Designing a Minibinder Against RlpA

The target was the bacterial probable endolytic peptidoglycan transglycosylase RlpA.

Target sequence: MNNITDPRSLQIGQTLRIPKPQALEKAEVVASWYGQYHHGRPMANGEPFDMHGPTIAHKEIPLGTRVLLKNPATGEQATATVTDRGPYIKGRDVDLSYQLAQQLSLDKQGVGNLIMQVL

Starting binder sequence: QETYTFKNAKDLLEALDKGEIKFKKSQLKLLKEFVRQFEGTKEPPTLEIFSENVALFSYIDENGRFRQTSFNLNESQ

Predicted starting complex, target first:
């Protein structure tokens, strides 16, 4: 039974003011990346995948959401946009474009841990 | 880099069991464990050896979409 994101922190009729976050939520994610034969195939947002673009797949984060990714082992960081759904492989949380995998030093190990913060 | 295409995951596992694709023993074990996750999925899977430590695995997911994703060929996950 899956937990559903619950917006009960909001009340009907409340005027929302959403300040820029001071404490960003951080999550450890298991990341793999798309291979070159994925290039040009449609993503969930309806656009063709560009292996050179700064995009990720995620199961649930809304399409268009921007995230910061950090490789804690190297200190490397990259900004990405959620454009696709998946991965649905057990134990995987995100799929990176090949460019992001290179930026974050994951192209030589196939799978690695990153810290992800929604922006 | 070497690319192998099979009718389904079962045929790929059989090829791995027969030693038709040369891997180190530890890499073979990890690859077989990974490939078993796709038994019963739509075909054809493709295995590409990208580098010493990375393979790319292609399959058709539950929504009928082509996917290709990376996999470690070493014991570290």
């Amino acid at each position: 039974m899956n937990n559903i994101t619950d917006p009960r922190s909001l009340q009907i009729g409340q005027t929302l003011r959403i300040p820029k976050p001071q404490a960003l939520e951080k999550a450890e994610v298991v990341a793999s990346w798309y291979g070159q034969y994925h290039h040009g195939r449609p993503m969930a947002n309806g656009e063709p995948f560009d292996m050179h673009g700064p995009t990720i797949a995620h199961k649930e984060i809304p399409l268009g959401t921007r995230v910061l990714l950090k490789n804690p082992a190297t200190g490397e960081q990259a900004t990405a946009t959620v454009t696709d759904r998946g991965p649905y492989i057990k134990g995987r949380d995100v799929d990176l474009s090949y460019q992001l995998a290179q930026q974050l030093s994951l192209d030589k190990q196939g799978v690695g841990n990153l810290i992800m913060q929604v922006l | 880099q070497e690319t192998y295409t099979f009718k389904n995951a079962k045929d790929l596992l059989e090829a791995l069991d027969k030693g038709e694709i040369k891997f180190k023993k530890s890499q073979l074990k990890l690859l077989k464990e990974f490939v078993r996750q796709f038994e019963g999925t739509k075909e054809p899977p493709t295995l590409e050896i990208f580098s010493e430590n990375v393979a790319l695995f292609s399959y058709i997911d539950e929504n009928g979409r082509f996917r290709q994703t990376s996999f470690n060929l070493n014991e570290s996950q």

All structures and binding changes here were predicted by a computational model, not measured.

Candidate 1 changed the binder's F to V at position 38 and F to M at position 66, and came out behind the starting design in the prediction. M66 kept the old contacts with target Y37, H38 and R41, but V38, in the second helix, no longer held against target I89. Binder Y59 also left I89, so weaker hydrophobic packing there was a plausible cause.

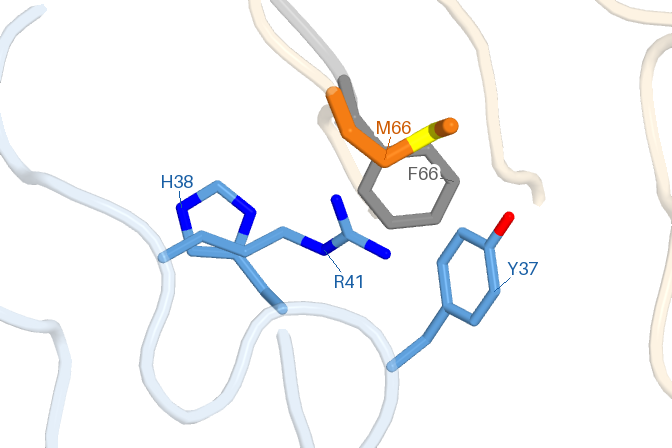
F to M at position 66 near target Y37, H38 and R41, with the old side chain gray, the new one orange and target residues blue. Dashes in these pictures mark polar contacts in a single prediction; the discussion ignores those that don't recur across predictions.

Candidate 2 combined F to L at position 34, R to E at 65, S to N at 70 and F to L at 71. The calculation strongly disfavored it and found no reliable placement. In the binder's fourth strand, R65 had formed a salt bridge with target D84, which glutamate would likely repel, while S70 had fitted against target W33 and G110.

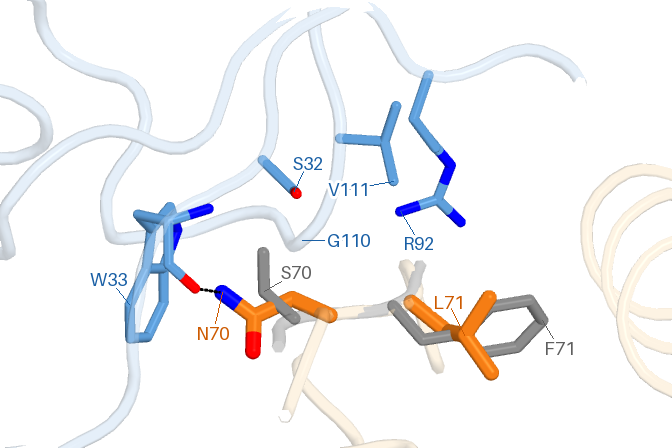
S to N at position 70 and F to L at 71, near target W33, R92 and G110.

Candidate 3 carried L to I at position 56, R to W at 65, F to Y at 66 and N to L at 72, and fell far behind in the prediction. Its position was uncertain, but tryptophan could not replace the salt bridge to target D84, nor leucine the side-chain hydrogen bonds to the backbone of target Q109, G110 and V111.

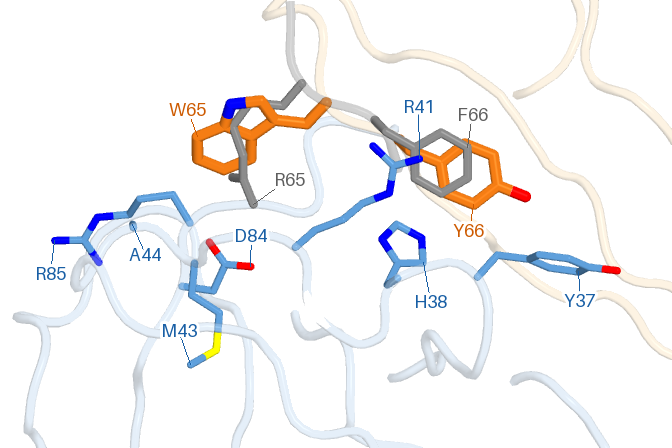
R to W at position 65 and F to Y at 66, near target Y37, R41 and D84.

Candidate 4, with F to L at position 38, E to S at 62, Q to R at 68 and Q to Y at 77, was heavily disfavored by the calculation. No dependable complex emerged. Binder Q68 had hydrogen-bonded to the target backbone from G35 to Y37, an arrangement the longer arginine may have disturbed.

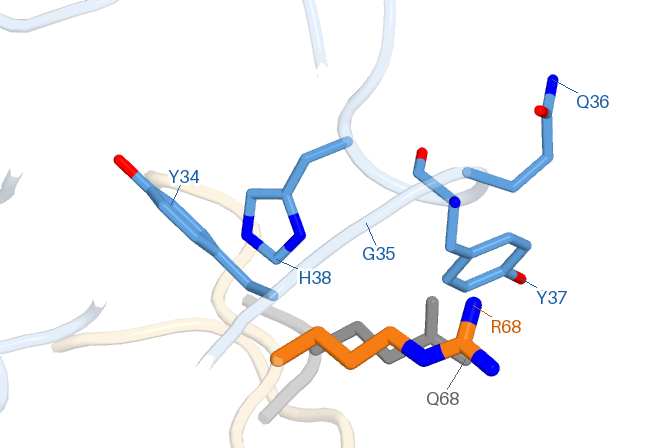
Q to R at position 68, near target G35, Q36 and Y37.

Candidate 5 changed E to Y at position 62 and S to Y at 70. The prediction put it far behind and could not place it reliably. Binder E62 had only grazed target Y88, so the likelier problem was a bulky ring where serine had nestled against target W33 and G110.

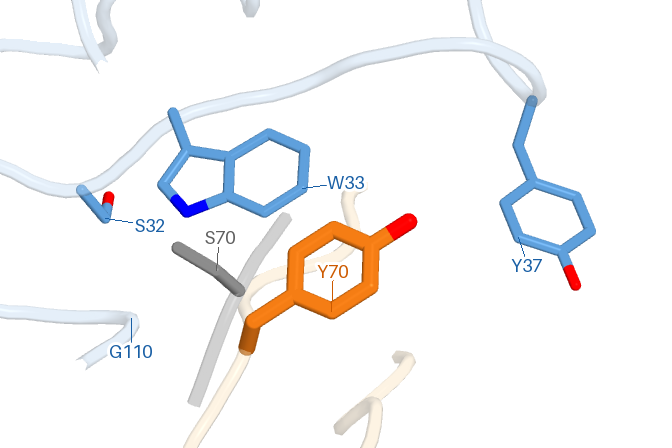
S to Y at position 70, near target S32, W33 and G110.

Candidate 6 paired V to M at position 54 with E to M at 62 and was strongly disfavored by the calculation. V54, in the binder's third strand, had rested against target W33 and K108 through G110. Methionine may have been too long there, though the new geometry remained unresolved.

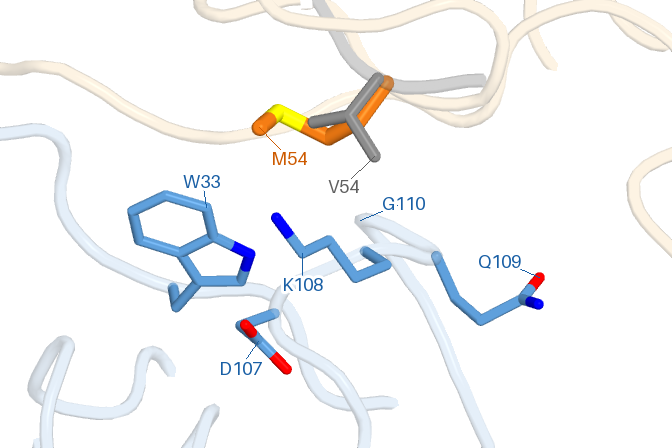
V to M at position 54, near target W33, K108 and Q109.

Candidate 7 introduced Y to T at position 59, N to Y at 63, R to E at 67 and S to A at 70. It came out far behind in the prediction, without a trustworthy pose. Binder R67 had formed salt bridges with target D84 and D95, so reversing its charge probably brought repulsion. The edits also removed the serine hydroxyl and a ring that had met target I89.

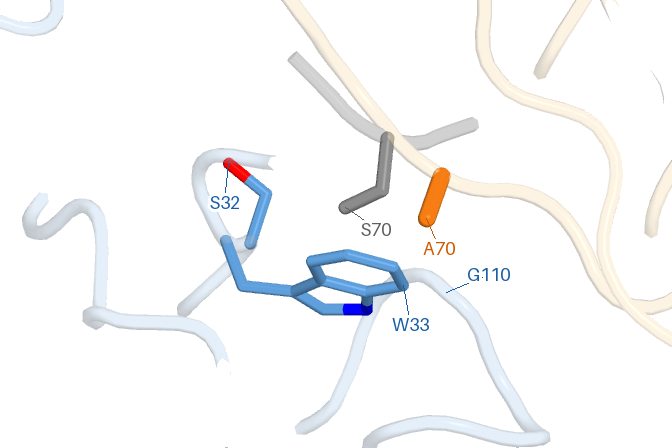
S to A at position 70, near target S32, W33 and G110.

Candidate 8 changed R to G at position 65 and N to H at 72, and the calculation disfavored it by a wide margin. Its placement was unclear. Glycine gave up the charge facing target D84 and may have loosened the strand, while histidine may not have matched asparagine's hydrogen bonds to the target loop around G110.

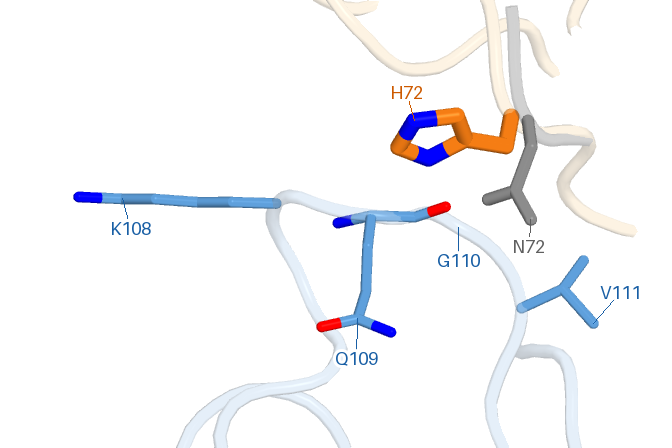
N to H at position 72, near target Q109, G110 and V111.

Candidate 9 changed T to I at position 3 and F to V at 71, and came out ahead in the prediction. In the binder's first strand, T3 had made no lasting contact, whereas I3 lay against target Y37, plausibly adding hydrophobic burial. Position 71 only brushed the target before and after. Both edits entered the running best.

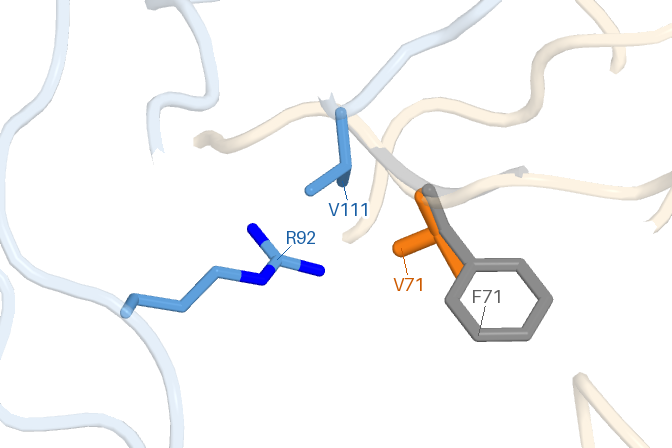
F to V at position 71, near target R92 and V111.

Candidate 10, with V to K at position 54 and L to R at 56, landed far behind the new running best in the prediction. It could not be positioned with confidence. Both old side chains had touched target W33, and long, charged replacements probably suited that hydrophobic packing poorly.

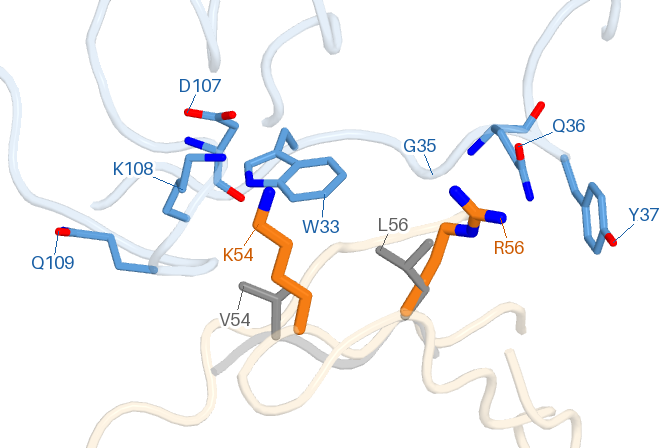
V to K at position 54 and L to R at 56, overlaid on the earlier pose near target W33, G35 and K108.

Candidate 11 paired L to H at position 30 with R to M at 67. The calculation favored it, and it became the running best. M67 traded arginine's bonds to target D84 and R85 for packing against target H38, while position 30 had no stable contact either way. Binder E62 settled against target Y88, but hydrogen bonds to target R92 and V111 disappeared. These contacts did not clearly explain the gain.

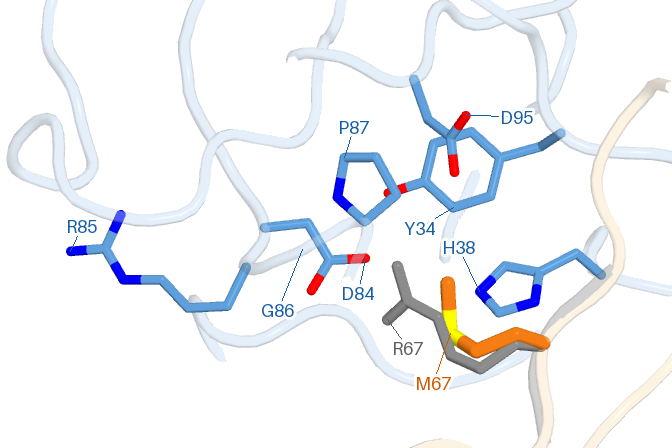
R to M at position 67, near target H38, D84 and R85.

Candidate 12 changed R to S at position 65 and F to T at 66, and was sharply disfavored by the calculation. No convincing pose was found. The short polar side chains presumably could replace neither the salt bridge to target D84 nor the ring against target Y37 and R41.

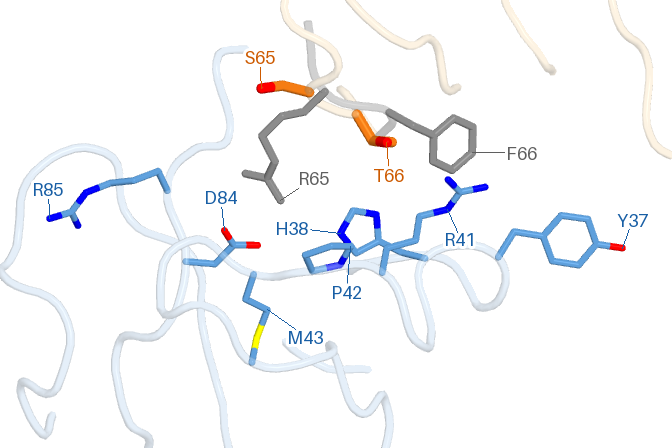
R to S at position 65 and F to T at 66, overlaid on the earlier pose near target Y37, R41 and D84.

Candidate 13 carried F to H at position 38, N to S at 53, L to F at 56 and E to K at 62, and came out far behind in the prediction. The edited residues kept their partners, and F56 even added target Y34. However, binder V54 left target W33, and binder Q37 and Q68 lost hydrogen bonds to target K90 and Q36, respectively. The larger ring may have shifted the fit.

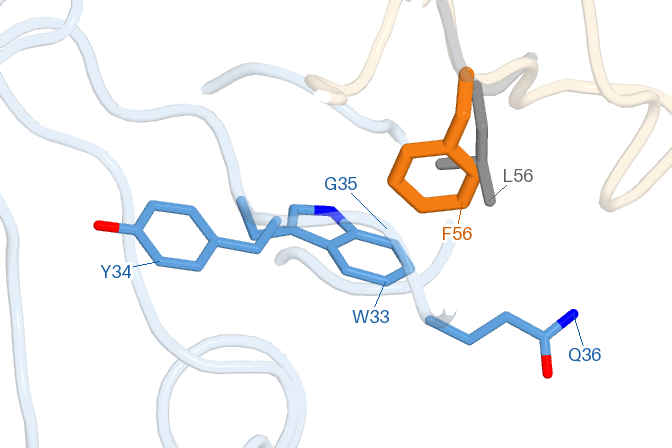
L to F at position 56, near target W33, Y34 and G35.

Candidate 14 changed S to A at position 70 and V to F at 71, and the calculation strongly disfavored it. Alanine preserved the main-chain pairing but lost the hydroxyl's hydrogen bonds to the backbone of target W33 and G110. F71 pressed against target I89 and R92, while binder I3 and F38 lost their packing. Either edit could have been responsible.

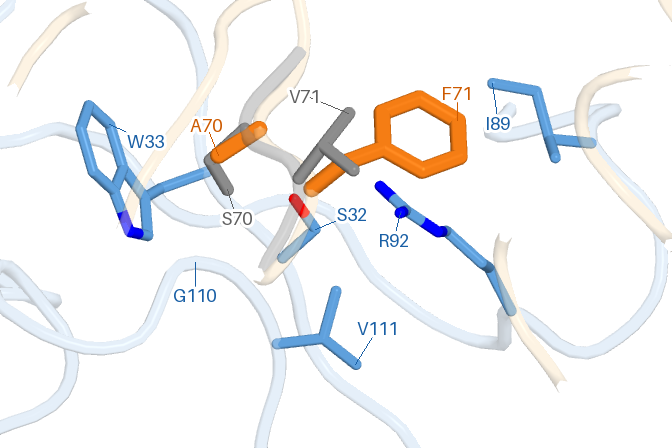
S to A at position 70 and V to F at 71, near target W33, I89, R92 and G110.

Candidate 15 combined P to V at position 45, F to W at 50, M to R at 67 and E to K at 75. It came out ahead in the prediction and became the running best. The restored arginine left target H38 and formed salt bridges with target D84 and D95. W50, in the binder's second strand, offered a broader ring to the same partners, target W33 and Y98. Positions 45 and 75 made no persistent contact, and no single edit could be credited.

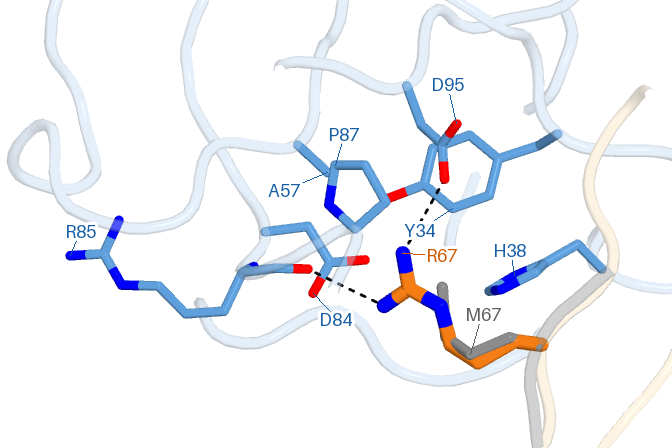
M to R at position 67, near target H38, D84, R85 and D95.

Candidate 16 introduced F to L at position 34, N to D at 53, Q to L at 68 and Q to E at 77, and was disfavored by the calculation. L68 kept its main-chain bond to target G35 but lost glutamine's hydrogen bonds to target Q36 and Y37. New contacts, including a salt bridge from binder E77 to target R92, apparently did not compensate.

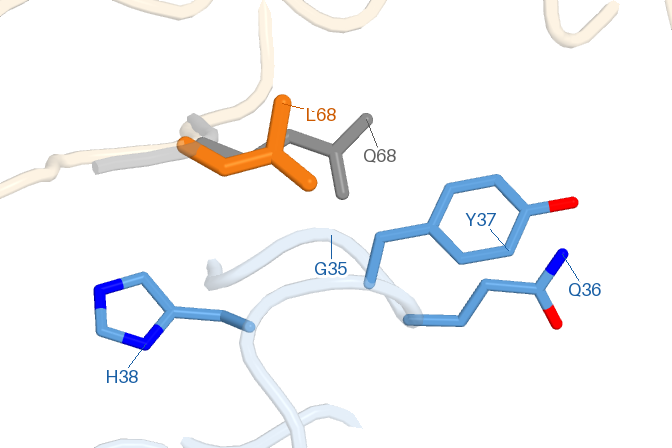
Q to L at position 68, near target G35, Q36, Y37 and H38.

Candidate 17 changed W to S at position 50, F to L at 66, S to D at 70 and N to Q at 72. The prediction left it far behind, with its pose in doubt. Serine removed the ring against target W33 and Y98, and aspartate was unlikely to donate the hydrogen bonds that binder S70 had supplied.

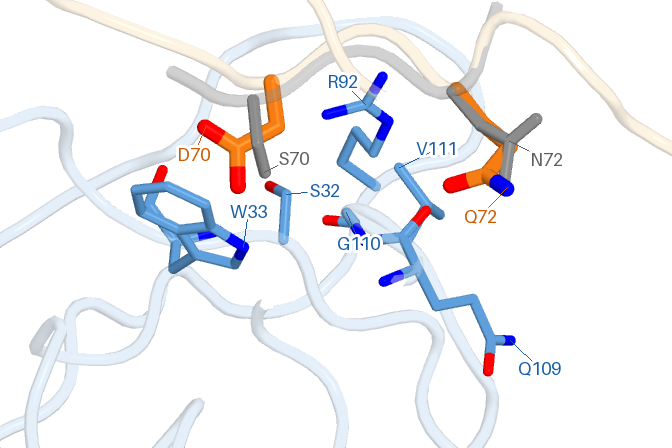
S to D at position 70 and N to Q at 72, overlaid on the earlier pose near target W33, G110 and V111.

The overall best was candidate 15, which came out far ahead of the start in the prediction, with a confidently modelled interface. It retained I3, H30, V45, W50, V71 and K75, with position 67 back at its original arginine.

Final binder sequence: QEIYTFKNAKDLLEALDKGEIKFKKSQLKHLKEFVRQFEGTKEPVTLEIWSENVALFSYIDENGRFRQTSVNLNKSQ

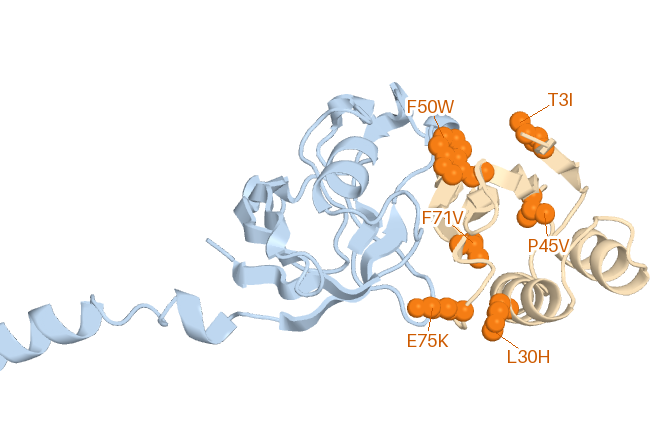
The final complex, with the target pale blue, the binder pale orange and side chains that differ from the start as orange spheres.

The predictions favored a binder whose fourth strand paired with the target backbone at W33 and G35. Along that strand they preferred polar side chains able to bond to the target's main chain: glutamine at 68, a small serine at 70 and asparagine at 72. Arginines at 65 and 67 complemented the acidic patch of target D84 and D95, although methionine was also accepted at 67.

Around this strand, the favored designs covered target Y37 with binder I3 and F66, target W33 with binder L56 and an aromatic residue at 50, and target I89 with binder F34, F38 and Y59. Compact valines suited positions 54 and 71. The calculation disfavored candidates that placed acids at 65 or 67, put larger or charged residues at 54 or 56, or replaced binder R65, F66, Q68, S70 or N72. Because every candidate combined edits, each of these preferences remained an inference.